The target was L-rhamnose mutarotase from Pseudomonadota: MKTFVRILDLKDDDRLIEEYKRHHKAVWPQVIQSLRKTGVIDMNIYAFGNRLVMLLATEDEYQPEDAFQQYLSFDPACVEWEEKMGQYQQPVPGAPPGAKWVSMECCFSLSDYQ

The starting binder was an antibody Fv: VH: QVQLVQSGSELKKPGASVKVSCKASGYTFTDFMIHWVRQAPGQGLEWMGWISTESGEPTYADDFKGRFVFSLDTSVSTAYLQISSLKAEDTAVYYCARLLRLGYKGDYWGQGTLVTVSS VL: DIVMTQSPLSLPVTPGEPASISCKSSQSLLSLDFNINLLAWYLQKPGQSPQLLIYWASNRASGVPDRFSGSGSGTDFTLKISRVEAEDVGVYYCKQSLEGIAFGQGTKLEIK

Predicted starting complex, target first:
Amino acid sequence: MKTFVRILDLKDDDRLIEEYKRHHKAVWPQVIQSLRKTGVIDMNIYAFGNRLVMLLATEDEYQPEDAFQQYLSFDPACVEWEEKMGQYQQPVPGAPPGAKWVSMECCFSLSDYQ
Amino acid sequence: QVQLVQSGSELKKPGASVKVSCKASGYTFTDFMIHWVRQAPGQGLEWMGWISTESGEPTYADDFKGRFVFSLDTSVSTAYLQISSLKAEDTAVYYCARLLRLGYKGDYWGQGTLVTVSS
Amino acid sequence: DIVMTQSPLSLPVTPGEPASISCKSSQSLLSLDFNINLLAWYLQKPGQSPQLLIYWASNRASGVPDRFSGSGSGTDFTLKISRVEAEDVGVYYCKQSLEGIAFGQGTKLEIK
């Protein structure tokens, strides 16, 4: 099992933040199915203000460099979902050009110690 | 089926205003942004910007900040382009479109609205 | 802003011959999140709205004949027509959708 932590901002507007959260209580079934096909075991998205943190757990065979392209290819609904979500989102400060979700470096792991 | 149907052609004098409508059908209007694209006679396509149908927040390309205003009426699934203080160089076909930025489907264009500005 | 530069701007072609159109962007169009190039090709036939031909640089849209092909990545992209037909007349545009939208200047394809 692999784990990833990623960040993304929402536009800093309370109504848009609440609408984003509301849409994620009823995610389209085709999106869920396509995420699982890429090897995602679990995905949790947390919000503080307009900052989102995604905790992603995947199968060992999961290939992060190809996963989102595969996800978009499995069902056209995934492209539409990402376009819909794009109305709420903005890059985090310092994000590379073209990035949406930015991967975070793990800088401390307790399991490395006795 | 997804359709974008625009209002009819307009003939205007310099200094007047025009409001072009774009009525969407066949999908949930607030799910996708509406883009506006200009094409002057014999010229290429110019992206003017887009409006979030969820928030009503417009984003304008640099050359279109000023006299061009995007707006919505979500109760009738309609987007609007208003151009104030019309100039002869505003003579163009104006398209609304549902352009997918990621995309391989759902790219839908209105039929275009010719706005002619002449004295 | 991302600038899209097409060449040639005018392309007279004998029917049955191949055609090739270049599109260059001022920066890479590779989406880091999706690992895809956000480059599309459109055909605008006379008197019509633009029609999507190619998406993600190389994928044909539904209903597009297989004589149309797209290639390239990063900043350099090419649309090829293996055998030009009379119905292919019109103006071809590349479009980037990585940051906002920008179109190339257009390439007018004409039968000579």

Binder residues carry HC (heavy chain) or LC (light chain), and unlabelled residues are the target's. Numbering runs sequentially along each chain, not by an antibody scheme. The HC loops started out on the polar helical stretch from Glu80 to Tyr88, reaching across to Arg15 and Leu16. The LC covered Phe68, Gln69 and Leu72, plus the loop around Lys100.

Nothing was tested in the lab, so all structures and binding effects are a model's predictions. Each mutant was built from, and compared with, the best design so far, called the template.

## Mutant 1

HC Leu102 to Asn with LC Asp33 to Ala came out far behind in the prediction. HC Leu102 had rested on Val79, while LC Asp33 had hydrogen-bonded to the backbone of Lys100 and Trp101. The mutant could not be placed reliably, leaving no new contacts to interpret.

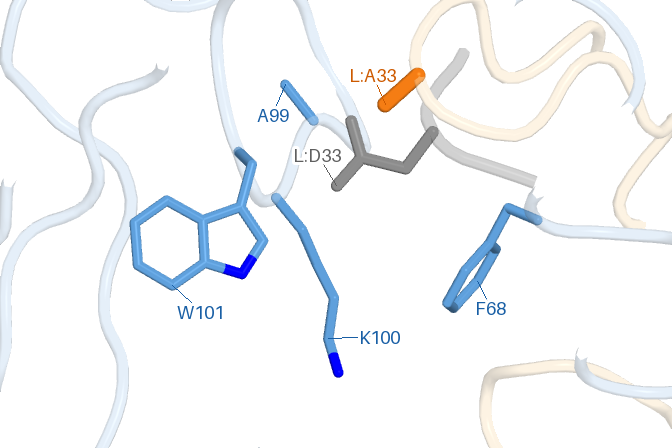
LC Asp33 to Ala near Ala99, Lys100 and Trp101, with the old side chain gray, the new one orange and target residues blue. In every panel, a dashed line is a polar contact in that particular model; a bond that most other predictions lack is treated as absent in the text.

## Mutant 2

HC Ser52 to Glu strengthened the modelled interaction and joined the template. A hydrogen bond to Gln87 gave way to a salt bridge with Lys11. The longer, acidic side chain probably helped by reaching a charge that serine could not.

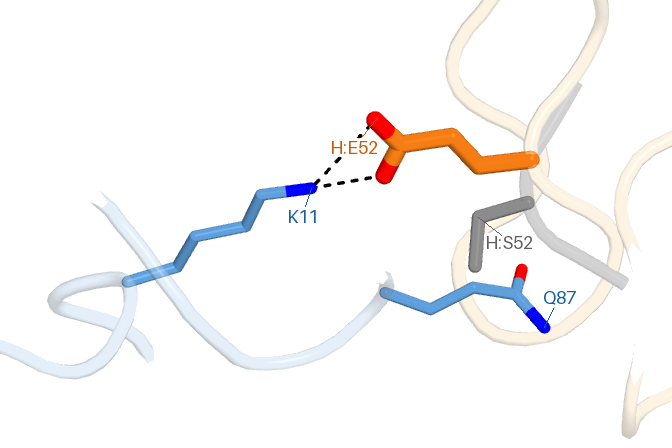
HC Ser52 to Glu, with Lys11 and Gln87.

## Mutant 3

With HC Thr30 to Ser and LC Trp56 to Ile, the modelled interaction got much weaker. HC Ser30 kept the backbone hydrogen bond to Gln87, but LC Ile56 lost the ring's packing on Leu72. LC Phe34 also left Leu72 and Glu82 for Lys100, making the LC edit the likelier cause.

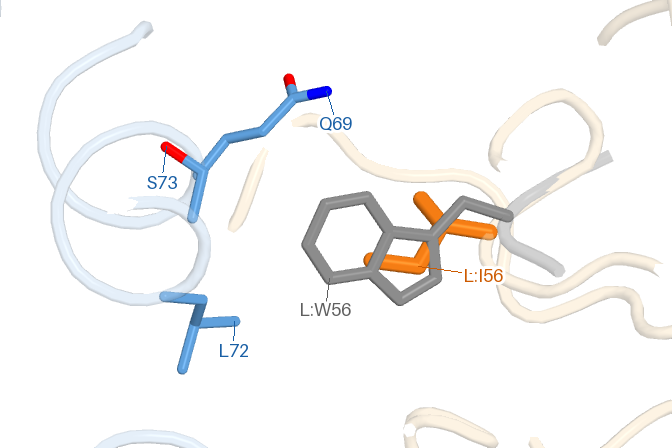
LC Trp56 to Ile, with Gln69, Leu72 and Ser73.

## Mutant 4

HC Glu57 to Asp plus HC Arg101 to Thr left the prediction about level, and neither was kept. HC position 57 made no lasting contact. HC Thr101 replaced a salt bridge to Glu83 with hydrogen bonding and packing, and removed a positive charge near Lys100. Lost attraction and relieved repulsion may have cancelled.

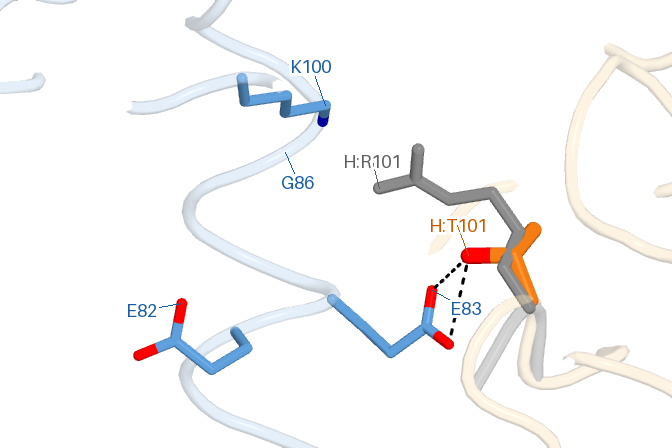
HC Arg101 to Thr, with Glu83 and Lys100.

## Mutant 5

Combining HC Asp31 to Leu, HC Tyr104 to Glu and LC Leu98 to Ser greatly weakened the modelled interaction. HC Leu31 touched Trp28 but gave up the Lys84 salt bridge. HC Glu104 lost Pro76 and Val79, a nonpolar patch ill suited to an acid, and LC Ser98 lost a glancing contact with Gly98. HC Glu54 also parted from Arg15, so no single cause stood out.

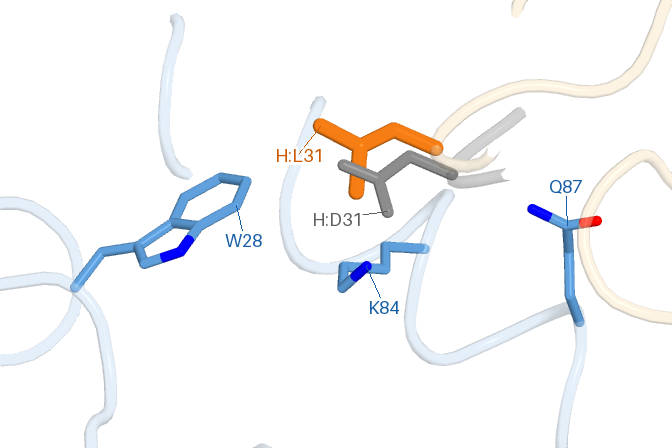
HC Asp31 to Leu, with Trp28, Lys84 and Gln87.

## Mutant 6

HC Phe32 to Gly with HC Thr53 to Ser fell behind in the prediction. The ring's packing on Glu80 and Glu83 vanished, as did the backbone hydrogen bond from HC position 53 to Gln87. Both new residues merely grazed Gln87, and HC Met33 lost it, suggesting a looser fit along the helix.

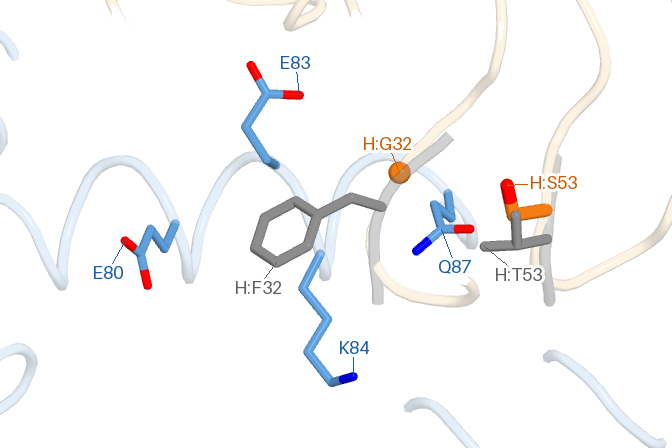
HC Phe32 to Gly and HC Thr53 to Ser, with Glu80, Glu83 and Gln87.

## Mutant 7

HC Glu57 to Asp alone made no appreciable difference to the prediction, so the template stood. Neither acid engaged the target steadily, which probably explained why length mattered little.

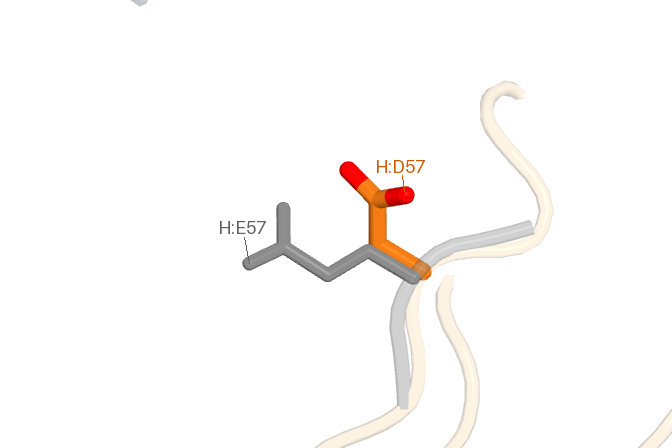
HC Glu57 to Asp, with no target residue near enough to draw.

## Mutant 8

HC Glu54 to Ala with HC Arg101 to Thr came out ahead in the prediction, and both entered the template. HC Ala54 gave up a salt bridge to Arg15 and a hydrogen bond to Tyr88, but kept its backbone bonds and packing while removing an acid beside Glu19. HC Thr101 again bonded to Glu83 without putting a like charge near Lys100. Reduced repulsion plausibly outweighed the losses, though the alanine was never tried alone.

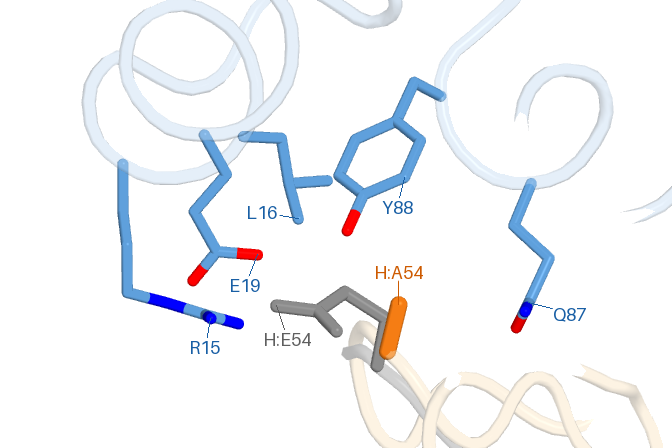
HC Glu54 to Ala, with Arg15, Glu19, Gln87 and Tyr88.

## Mutant 9

HC Ala54 to Ser, HC Leu100 to Phe and LC Asp33 to Arg together landed far behind in the prediction. No trustworthy binding arrangement emerged. Arginine near Lys100 might have been repelled, and phenylalanine might have crowded Glu83, but both ideas rested only on the old contacts.

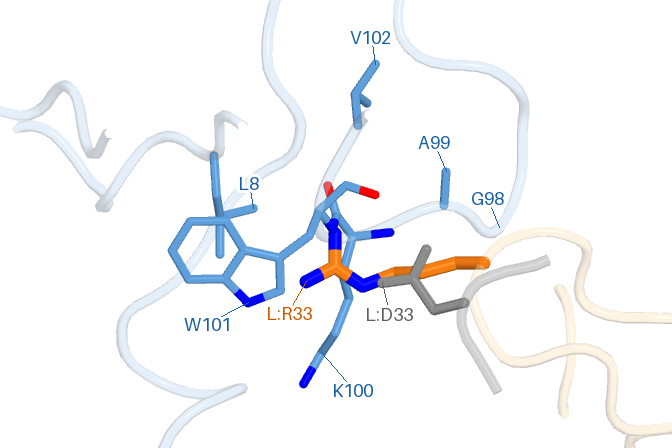
LC Asp33 to Arg, overlaid on the template's pose, with Ala99, Lys100 and Trp101.

## Mutant 10

After HC Asp31 to Asn, HC Glu57 to Asp and HC Asp107 to Glu, the modelled interaction got stronger, and all three were carried forward. HC Asn31 exchanged the Lys84 salt bridge for hydrogen bonds to both Glu80 and Lys84, as an amide can donate and accept. The other two made no steady contact, though an indirect effect remained possible. Elsewhere, contacts formed with Phe68 and Gln69, while those with Arg15, Pro76 and Tyr88 lapsed.

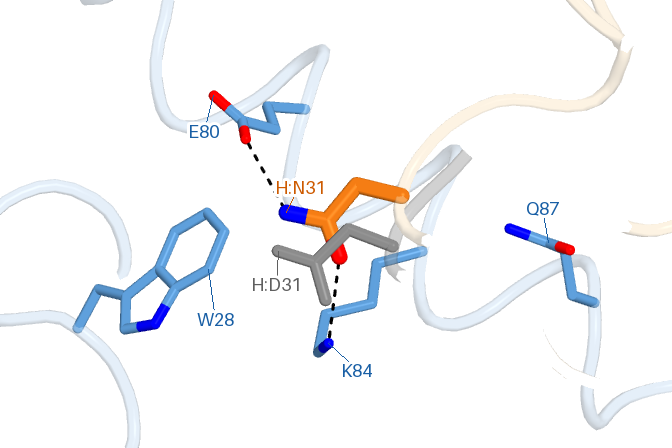
HC Asp31 to Asn, with Glu80, Lys84 and Gln87.

## Mutant 11

HC Leu100 to Thr with HC Tyr104 to Ile weakened the modelled interaction. HC Thr100 still lay against Glu83, and HC Ile104 kept Val79 while adding Leu72. The contacts did not explain the decline.

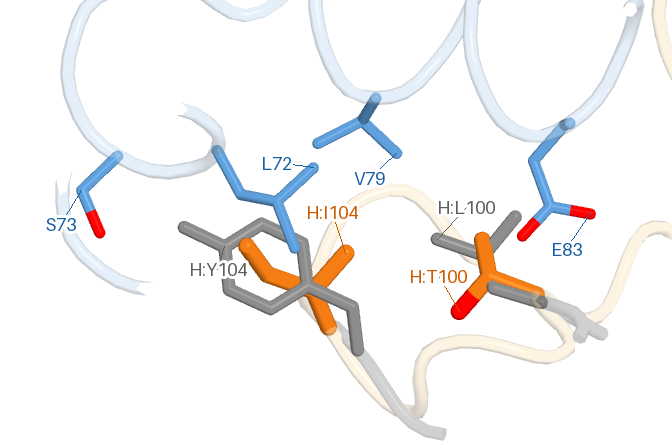
HC Tyr104 to Ile and HC Leu100 to Thr, with Leu72, Val79 and Glu83.

## Mutant 12

On its own, LC Trp56 to Thr came out behind in the prediction. The indole had covered Gln69 and Leu72, whereas threonine held neither, probably because it was too short.

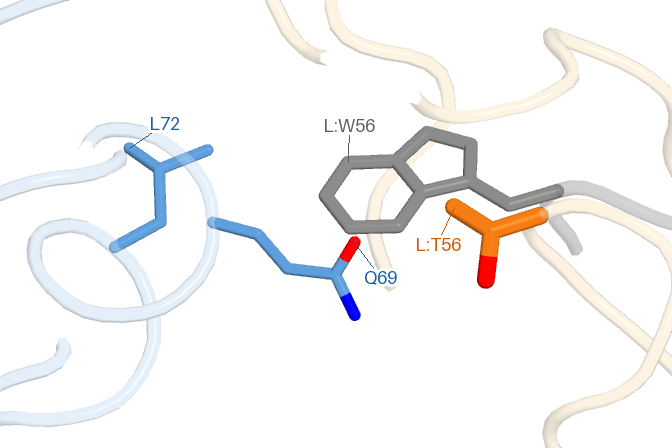
LC Trp56 to Thr, with Gln69 and Leu72.

## Mutant 13

HC Met33 to Leu with HC Thr101 to Ser roughly tied with the template in the prediction and was not kept. Leucine preserved the packing against Gln87, and serine preserved the hydrogen bonds to Glu83, suggesting that threonine's methyl group mattered little.

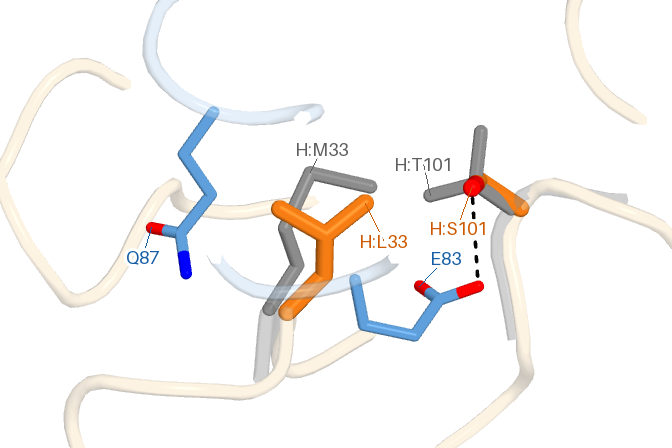
HC Thr101 to Ser and HC Met33 to Leu, with Glu83 and Gln87.

## Mutant 14

LC Asp33 to Gln, LC Trp56 to Gln and LC Leu98 to Trp made the modelled interaction far weaker. The binder shifted, and although LC Gln33 gained contacts with Phe68 and Trp101, LC Gln56 lost Gln69 and Leu72. LC Trp98 retained Pro97 but not Gly98. The new contacts apparently could not offset the wider disruption.

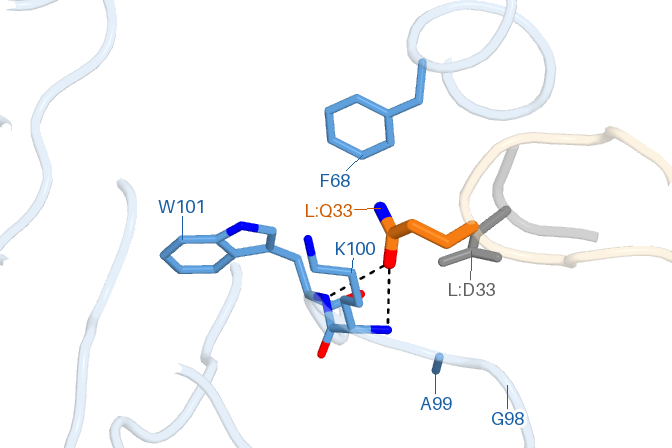
LC Asp33 to Gln, with the template overlaid on the mutant's pose, near Phe68, Lys100 and Trp101.

## Mutant 15

Pairing HC Phe32 to His with HC Glu52 to Gln put the design far behind in the prediction. HC His32 kept Glu80 but lost Glu83, and HC Gln52 reduced the Lys11 salt bridge to a hydrogen bond. HC Asn31 and HC Leu100 also lost packing on the helix, despite gains elsewhere. Either edit could have been responsible.

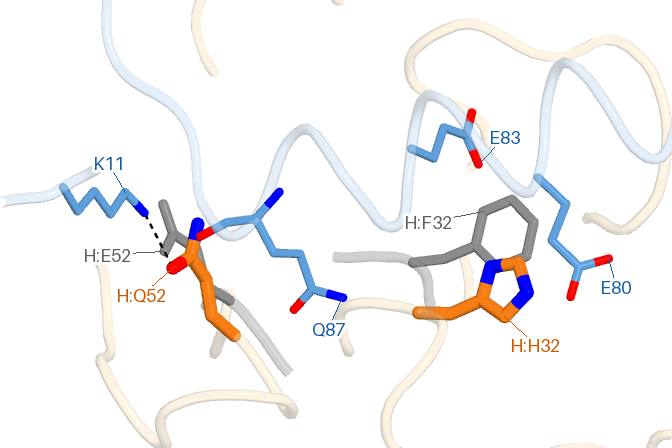
HC Phe32 to His and HC Glu52 to Gln, with Lys11, Glu80 and Glu83.

## Mutant 16

With LC Asp33 to Asn alone, the modelled interaction got weaker. Packing against Ala99 remained, but the hydrogen bond moved from the backbone of Lys100 to that of Trp101. Since the two side chains are similar in size, the charge probably mattered.

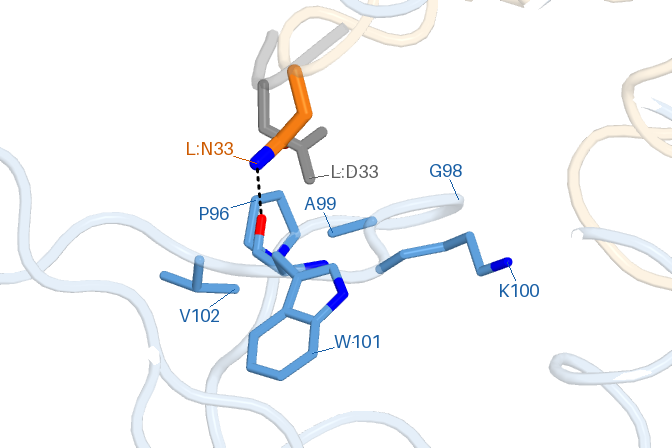
LC Asp33 to Asn, with Ala99, Lys100 and Trp101.

## What the predictions favored

Mutant 10 was the best overall, far ahead of the start in the prediction: VH: QVQLVQSGSELKKPGASVKVSCKASGYTFTNFMIHWVRQAPGQGLEWMGWIETASGDPTYADDFKGRFVFSLDTSVSTAYLQISSLKAEDTAVYYCARLLTLGYKGEYWGQGTLVTVSS VL: DIVMTQSPLSLPVTPGEPASISCKSSQSLLSLDFNINLLAWYLQKPGQSPQLLIYWASNRASGVPDRFSGSGSGTDFTLKISRVEAEDVGVYYCKQSLEGIAFGQGTKLEIK

Its edits were all on the heavy chain: HC Asp31 to Asn, HC Ser52 to Glu, HC Glu54 to Ala, HC Glu57 to Asp, HC Arg101 to Thr and HC Asp107 to Glu.

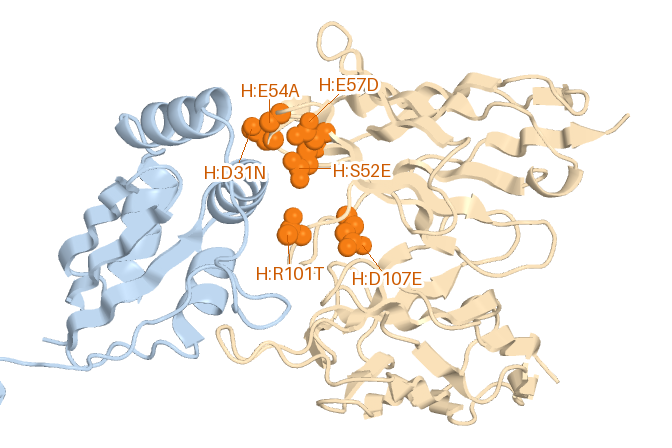
The whole final complex, with the target pale blue, the binder pale orange and side chains differing from the start as orange spheres.

The clearest preferences came from single edits. The predictions favored an acid at HC 52 reaching Lys11, aspartate at LC 33 against the Lys100 backbone, and a large aromatic ring at LC 56 over Gln69 and Leu72.

Combined edits gave softer support for an amide at HC 31 between Glu80 and Lys84, a small neutral residue at HC 54, and a hydroxyl at HC 101 facing Glu83. They also favored keeping HC Phe32, HC Leu100, HC Leu102 and HC Tyr104 for packing, along with the backbone bonds around Gln87. HC 33 and HC 57 tolerated conservative swaps.

On this evidence, the things to avoid were shrinking the interface aromatics, removing the charge of LC Asp33 and, more tentatively, placing like charges beside Glu19 or Lys100.